Student: The target is a putative toxin-antitoxin system toxin component of the PIN family, from Burkholderiales genera incertae sedis, and the binder is a nanobody, with residues numbered straight along each chain.
Target sequence: MTPAPLPAVVLDTNVLLDWLVFRDPEVLHIADAVTSGRLCWIATHSMRDELERVLTYEWIAARQPDSLHIAAIWERYAHTQEPPAPRAPMRCGDPDDQKFIDLAVARGAQWLLTKDRELLKLAKRARLRGVAVLRPADWQDSAADPRSGSQGAEQ
Starting nanobody sequence: QVQLVESGGGLVQAGGSLTLSCVASGRLSSNNVMGWFRQAPGKEREFVAAISLSSGNTNYADSVKGRFTISRDDAKNTVYLQMNSLKPEETAVYYCAAWHYRGPPSPGRKNDYWGQGTQVTVSS

In silico complex, binder last:
Amino acid sequence: MTPAPLPAVVLDTNVLLDWLVFRDPEVLHIADAVTSGRLCWIATHSMRDELERVLTYEWIAARQPDSLHIAAIWERYAHTQEPPAPRAPMRCGDPDDQKFIDLAVARGAQWLLTKDRELLKLAKRARLRGVAVLRPADWQDSAADPRSGSQGAEQ
Amino acid sequence: QVQLVESGGGLVQAGGSLTLSCVASGRLSSNNVMGWFRQAPGKEREFVAAISLSSGNTNYADSVKGRFTISRDDAKNTVYLQMNSLKPEETAVYYCAAWHYRGPPSPGRKNDYWGQGTQVTVSS
Repeated sequence: MTPAPLPAVVLDTNVLLDWLVFRDPEVLHIADAVTSGRLCWIATHSMRDELERVLTYEWIAARQPDSLHIAAIWERYAHTQEPPAPRAPMRCGDPDDQKFIDLAVARGAQWLLTKDRELLKLAKRARLRGVAVLRPADWQDSAADPRSGSQGAEQ
Repeated sequence: QVQLVESGGGLVQAGGSLTLSCVASGRLSSNNVMGWFRQAPGKEREFVAAISLSSGNTNYADSVKGRFTISRDDAKNTVYLQMNSLKPEETAVYYCAAWHYRGPPSPGRKNDYWGQGTQVTVSS
């Protein structure tokens, strides 16, 4: 599998819950970028398994998520990666979150979007490998402003 | 090494209101969810309400929607349950819990935390 040439993103499971279950406005710009083809959402089978498992837990199921719709979104927009990513050279303090940074580094994702403090602590080391680890609120859709960071045009 | 301490339980008449508080001492992960469960005599513990510590998104059991509100004060590591229009069948011990969003809160699960419970009694 070659690295994706388009801007690829890895989304942790909590961000997916915000998008697909809670409909949190804070992630709508990310969801729009994925569904419009401006971001390439990459994932693995184990990440899908985790999402599907979490959707069954009582505290999530009380929201009555539309599991058929969520599966359809995954099938249409997630680019499932094979083979499994090798371990990245940085270690997440939460071992259950390691798979997200492993994939981002191995496939050259431009972003890993997460609210997890243990993943966010890796941001400096991940940046040396070309991966920006950001909170969803800090992600800016550069396609909506093709001159993002264009202060040089005024100065 | 997280401890959860509930307060605010007591006796209230049907139709009345109570606010429960749960203070977390120790470090919780941004991957944690905090919430409330209740156990009436002779019944299994059941989910009441939850709030995500990373997003603030809330969830409620159908039986309490529109009457109960969960909220959090991040600065105080405290979660509140505002209970309005209480019914006698809501008499129970209310437990605060903190758990990782990837699993259900359950006995013996590593890093799930439970308070000792606070009694709520709703008289008719």

Tutor: Every structure and every effect we discuss is computed by a structural model, not measured; the effects are likely, but nobody has verified them.

Student: Start with G103K, in CDR3. Is this substitution harmful or helpful to the complex with the target?

Tutor: Helpful, by the prediction. G103 has only slight contact with the target's Y57 and W59. K103 is also lightly placed, now near Y57 and D96, while the binder's Y101 gains an H-bond to the target's D12. A likely reason is charge: lysine brings a positive group close to the acidic D96, where glycine has no side chain to offer. G103K is carried forward, so the parent sequence now has K103.

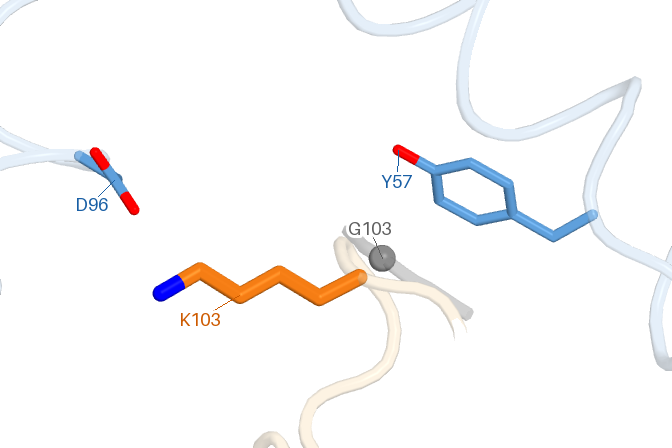
G103K in close-up, with the old side chain in gray, the new one in orange and target residues Y57 and D96 in blue. These views use one predicted model apiece and draw its polar contacts as dashes; the description keeps to bonds found in a majority of the models.

Student: Next to it in CDR3 is R102. Does the R102T mutant lose affinity for the target?

Tutor: Yes, the model predicts a large loss. In the parent sequence, R102 forms salt bridges with the target's E50 and D97, packs against E50 and D96, and makes a backbone H-bond to Y57. T102 gives all of that up and rests against T13 and N14 instead. The whole pose shifts: S30 and N31 in CDR1 lose H-bonds to R117 and D116, although Y101 and N57 pick up some new contacts. The probable cause is that threonine is short and uncharged, so it cannot replace arginine's salt bridges. The parent sequence stays as it was.

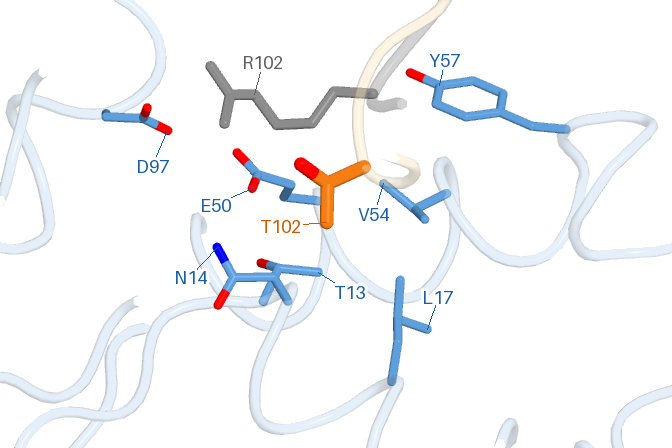
R102T in close-up, with target residues T13, N14, L17, E50, V54, Y57 and D97.

Student: What happens to affinity for the target when S55D is introduced into CDR2?

Tutor: Predicted affinity falls, and by a lot. S55 sits lightly beside the target's D18, D24 and K115. For D55 the model gives no placement it can be trusted on, so its new contacts can't be read. One plausible reason is repulsion: the substitution puts a negative charge into a spot that already has two aspartates, and the nearby K115 doesn't appear to make up for it. S55 is kept.

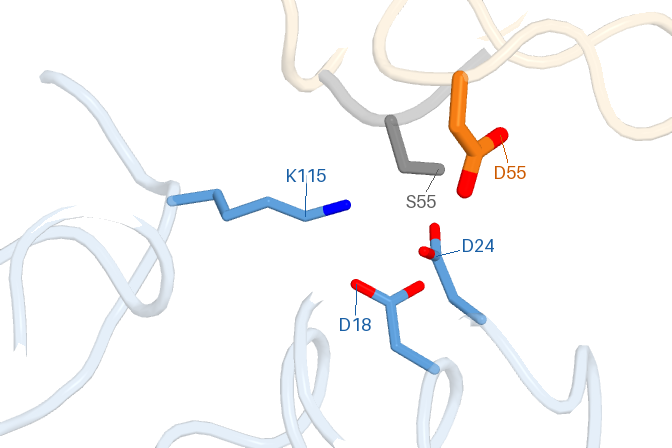
S55D in close-up, with target residues D18, D24 and K115.

Student: Now a triple mutant: S52F in CDR2, with Y101F and P104E in CDR3. Is the combination harmful or helpful to the complex?

Tutor: Helpful, as modelled. S52 has no steady contact with the target, whereas F52 packs against F22 and W59. F101 gives up the tyrosine's H-bonds to D12 and to the backbone of N14, but keeps its packing on T13, N14, L17 and W59. E104 still packs on Y57, as P104 does, and its side chain adds an H-bond to the backbone of E58, though its negative charge lies close to that of E58.

Student: Which of the three deserves the credit?

Tutor: This mutant can't say, because the three arrive together. The added aromatic surface of F52 is a reasonable candidate, no more. Elsewhere there are gains and losses: H100 gains an H-bond to D116, while N31 loses its own to the same residue. All three substitutions join K103 in the parent sequence.

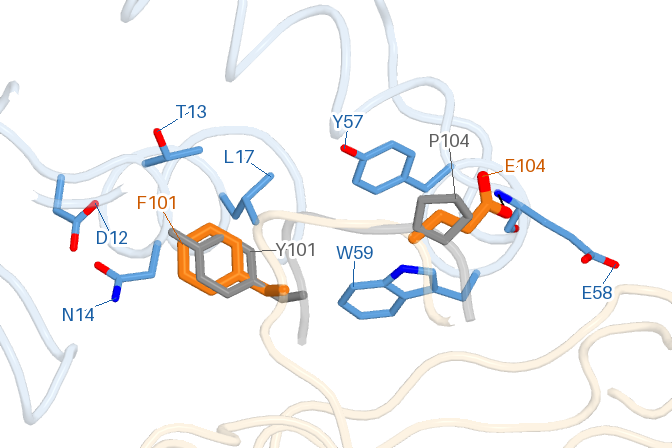
Y101F and P104E in close-up, with target residues D12, T13, N14, L17, Y57, E58 and W59.

Student: Another triple, all in CDR3: F101Y, K103S and P105G. Does this mutant lose affinity for the target?

Tutor: Yes, some affinity is predicted to be lost. Y101 recovers the H-bonds to D12 and to the backbone of N14 and keeps the packing of F101. K103, however, has a salt bridge with D96 in the parent sequence, and S103 replaces it with a backbone H-bond to W59. G105 touches W59 only lightly, much as P105 does. Losing the positive charge at 103 may well contribute, which would agree with the G103K result, but the three changes are not separated here. F101, K103 and P105 remain.

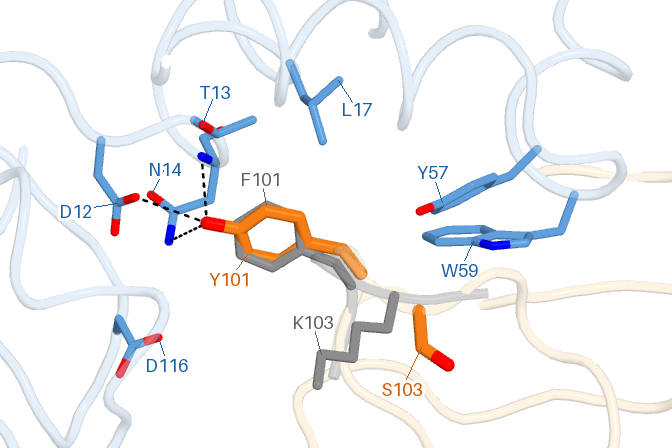
F101Y and K103S in close-up, with target residues D12, T13, N14, L17, Y57, W59 and D116.

Student: W99 is at the start of this CDR3 stretch. What happens to affinity for the target when W99N is introduced?

Tutor: Affinity is expected to fall. Both W99 and N99 pack against the target's W59, so the contact survives in name. Asparagine is smaller, polar and not aromatic, and probably makes a poorer partner for a tryptophan. Around it, F101 stops packing on W59 and F47 loses its backbone H-bond to E58. S30 and N31 regain contacts with R117 and D116, but these don't rescue the mutant. W99 stays.

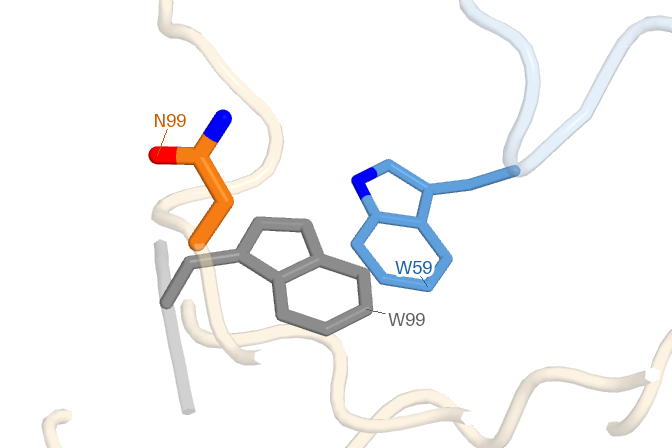
W99N in close-up, with target residue W59.

Student: Back to CDR2 and N59Q, which only lengthens the side chain. Is it harmful or helpful to the complex?

Tutor: Harmful, and the predicted drop is large. That is hard to read from the contacts: Q59 keeps the side-chain H-bonds to the backbone of W59 and I60, still packs on R63, and adds A62. The visible losses are nearby, where F47 no longer packs on A62 and A50 no longer packs on W59. They seem too modest to explain the result. The parent sequence keeps N59.

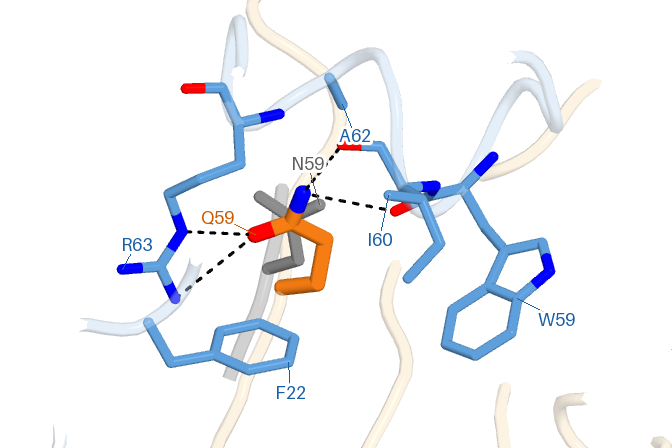
N59Q in close-up, with target residues F22, W59, I60, A62 and R63.

Student: Does the R102K mutant lose affinity for the target?

Tutor: No, predicted affinity is about the same. R102 has salt bridges with D12, E50, D97 and D116 in this parent sequence. K102 keeps the first three, along with the backbone H-bond to Y57, and loses D116 and the packing on F100. It also sits near the target's K99, a like charge. Set beside R102T, this suggests that a long, positively charged side chain is what matters most here. With no gain to show, R102K is not carried forward.

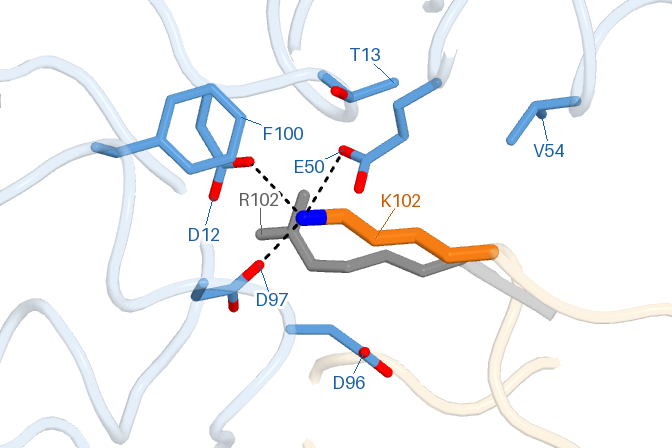
R102K in close-up, with target residues D12, T13, E50, V54, D96, D97 and F100.

Student: What happens to affinity for the target when L28T is introduced into CDR1?

Tutor: It holds roughly steady in the prediction. L28 only grazes the target's R117, and so does T28. With so little contact at stake, a change in side-chain polarity probably has little to act on. L28 stays in the parent sequence.

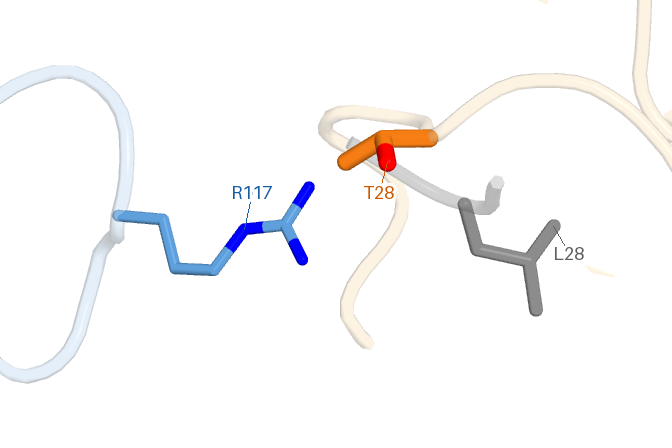
L28T in close-up, with the old binder laid onto the new pose and target residue R117.

Student: Position 101 again, this time alone: F101S. Is it harmful or helpful to the complex?

Tutor: Helpful, according to the model. F101 packs on T13, N14, L17 and W59; S101 drops all that packing and makes an H-bond to N14.

Student: How can less packing be better?

Tutor: The contacts don't settle it. L28 gains a backbone H-bond to R117, and S30 both H-bonds to the backbone of R117 and packs on it, yet H100 loses its H-bond to D116 and A50 its packing on W59. What we can say is that a bulky aromatic is not required at 101. S101 enters the parent sequence, beside F52, K103 and E104.

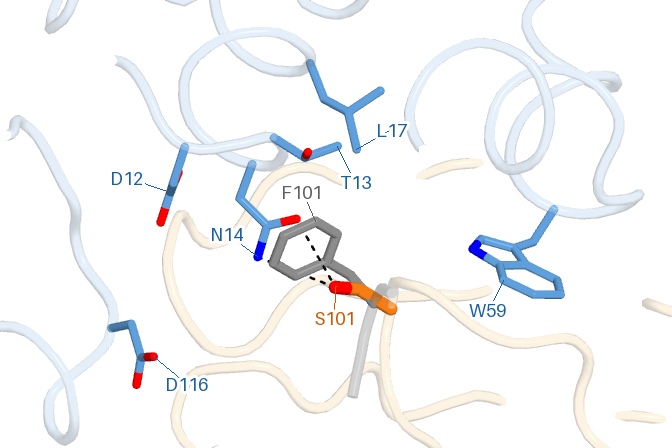
F101S in close-up, with target residues D12, T13, N14, L17, W59 and D116.

Student: Does the N31D mutant, in CDR1, lose affinity for the target?

Tutor: Yes, a loss is predicted. N31 H-bonds to N14, D94 and D97 and packs on D116. D31 still packs on D116, but those H-bonds are gone and its negative charge now lies close to D94, D97 and D116. Repulsion between like charges is the likely reason. N31 is retained.

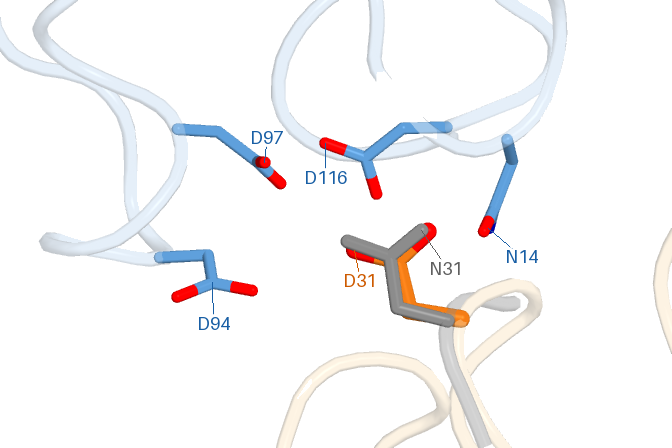
N31D in close-up, with target residues N14, D94, D97 and D116.

Student: If that area is so acidic, what happens to affinity when H100K is introduced into CDR3?

Tutor: Affinity falls sharply in the prediction. H100 H-bonds to D94 and packs on D96. K100 forms salt bridges with D94 and D97, which looks attractive on paper. Meanwhile L28 and S30 lose their H-bonds to R117, and N31 loses its H-bond to N14. Those losses may matter, but the contacts don't fully account for so large a drop. H100 stays.

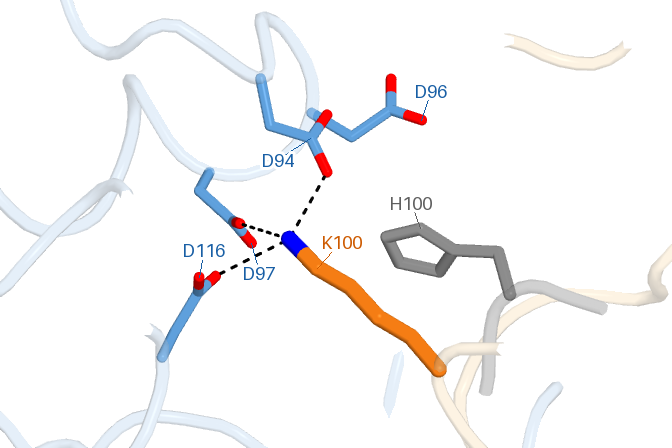
H100K in close-up, with target residues D94, D96, D97 and D116.

Student: And N59P, in CDR2: harmful or helpful to the complex?

Tutor: Harmful, the model predicts. N59 H-bonds to R63 and to the backbone of W59, and packs on R63. P59 has no such H-bonds and packs on F22, W59 and R63. T58 loses its backbone H-bond to R63, and R102 loses its contacts with D12 and N14. Lost H-bonds are a tempting explanation, but N59Q keeps its H-bonds and still does badly, so the reason remains open. N59 is kept.

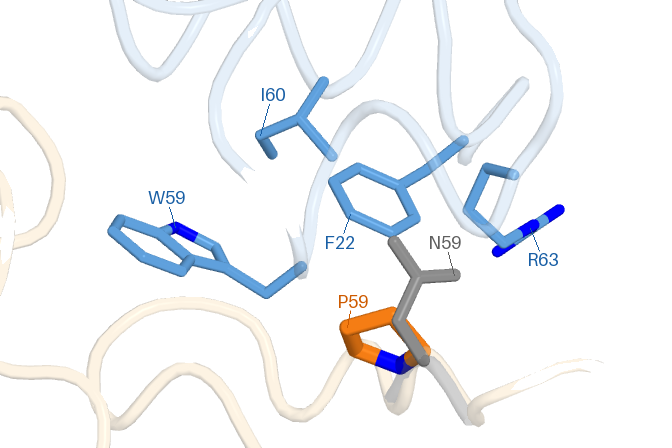
N59P in close-up, with target residues F22, W59, I60 and R63.

Student: Take a bulky triple: R27Y in CDR1, with S54W and N57W in CDR2. Does this mutant lose affinity for the target?

Tutor: No, predicted affinity is roughly preserved. R27 lies near R117 and K121, all positively charged, whereas Y27 packs on R117. S54 touches only K115; W54 spreads over D12, N14, V15, T114, K115 and D116 and H-bonds to D18. W57 keeps the packing on F22 and the H-bond to D24 but loses the one to D18. Against these gains, L28 and S30 lose their contacts with R117, which may offset them. The individual effects can't be separated, and the parent sequence is unchanged.

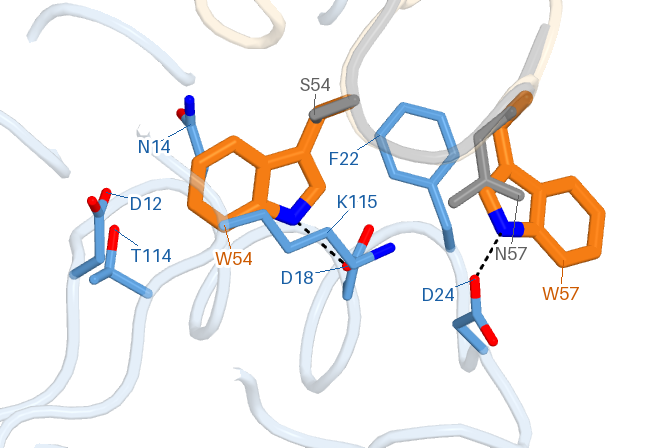
S54W and N57W in close-up, with target residues D12, N14, D18, F22, D24, T114 and K115.

Student: What happens to affinity for the target when N59V is introduced?

Tutor: It stays about level, as computed. V59 loses the H-bonds to R63 and to the backbone of W59, and packs on F22, A62 and R63. That nonpolar packing may compensate, though P59 packs in a similar way and does worse, so the contacts don't tell the two apart. N59 remains.

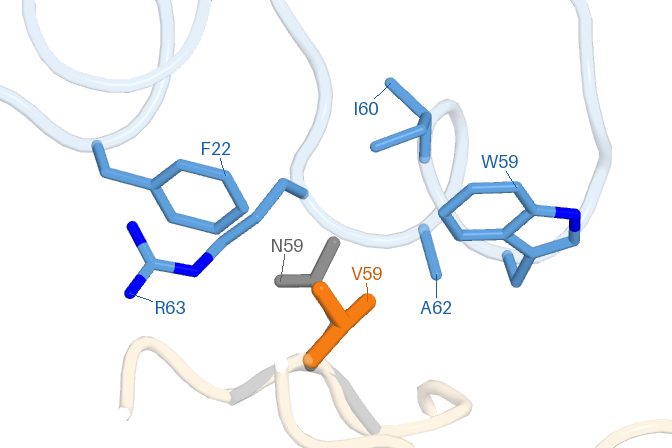
N59V in close-up, with target residues F22, W59, I60, A62 and R63.

Student: Where does that leave the best design?

Tutor: It is the parent sequence reached with F101S. Relative to the start it carries S52F, Y101S, G103K and P104E, and it is predicted to be far better than the starting nanobody.
Best design sequence: QVQLVESGGGLVQAGGSLTLSCVASGRLSSNNVMGWFRQAPGKEREFVAAIFLSSGNTNYADSVKGRFTISRDDAKNTVYLQMNSLKPEETAVYYCAAWHSRKEPSPGRKNDYWGQGTQVTVSS

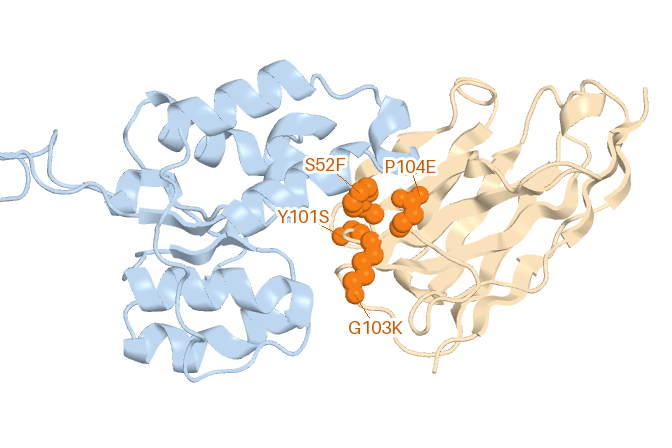
The whole final complex, with the target in pale blue, the binder in pale orange and the side chains that differ from the start as orange spheres.

Student: So what does this target want from a binder?

Tutor: The predictions favor matching its acidic patch, made up of D12, E50, D94, D96, D97 and D116. Position 102 needs a long, positively charged side chain: arginine or lysine serves, threonine does not. Lysine at 103 is favored over glycine, near D96. Positive charge is not welcome everywhere, though, since position 100 does much better with histidine than with lysine. Avoid adding acids at 31 and 55, where the asparagine and serine already present are preferred.

The second feature is the target's W59, with F22 close by. An aromatic W99 is favored over asparagine, and F52 probably helps, though it is only tested alongside other changes. At 101, small, polar serine is favored over phenylalanine; tyrosine is never compared with serine directly. Position 59 is fussy: asparagine or valine is acceptable, while glutamine and proline are best avoided.

Some questions stay open. E104 arrives as part of a helpful set, so its own value is unknown. Position 28 tolerates threonine, and the bulky trio at 27, 54 and 57 shows that extra contacts alone need not raise predicted affinity.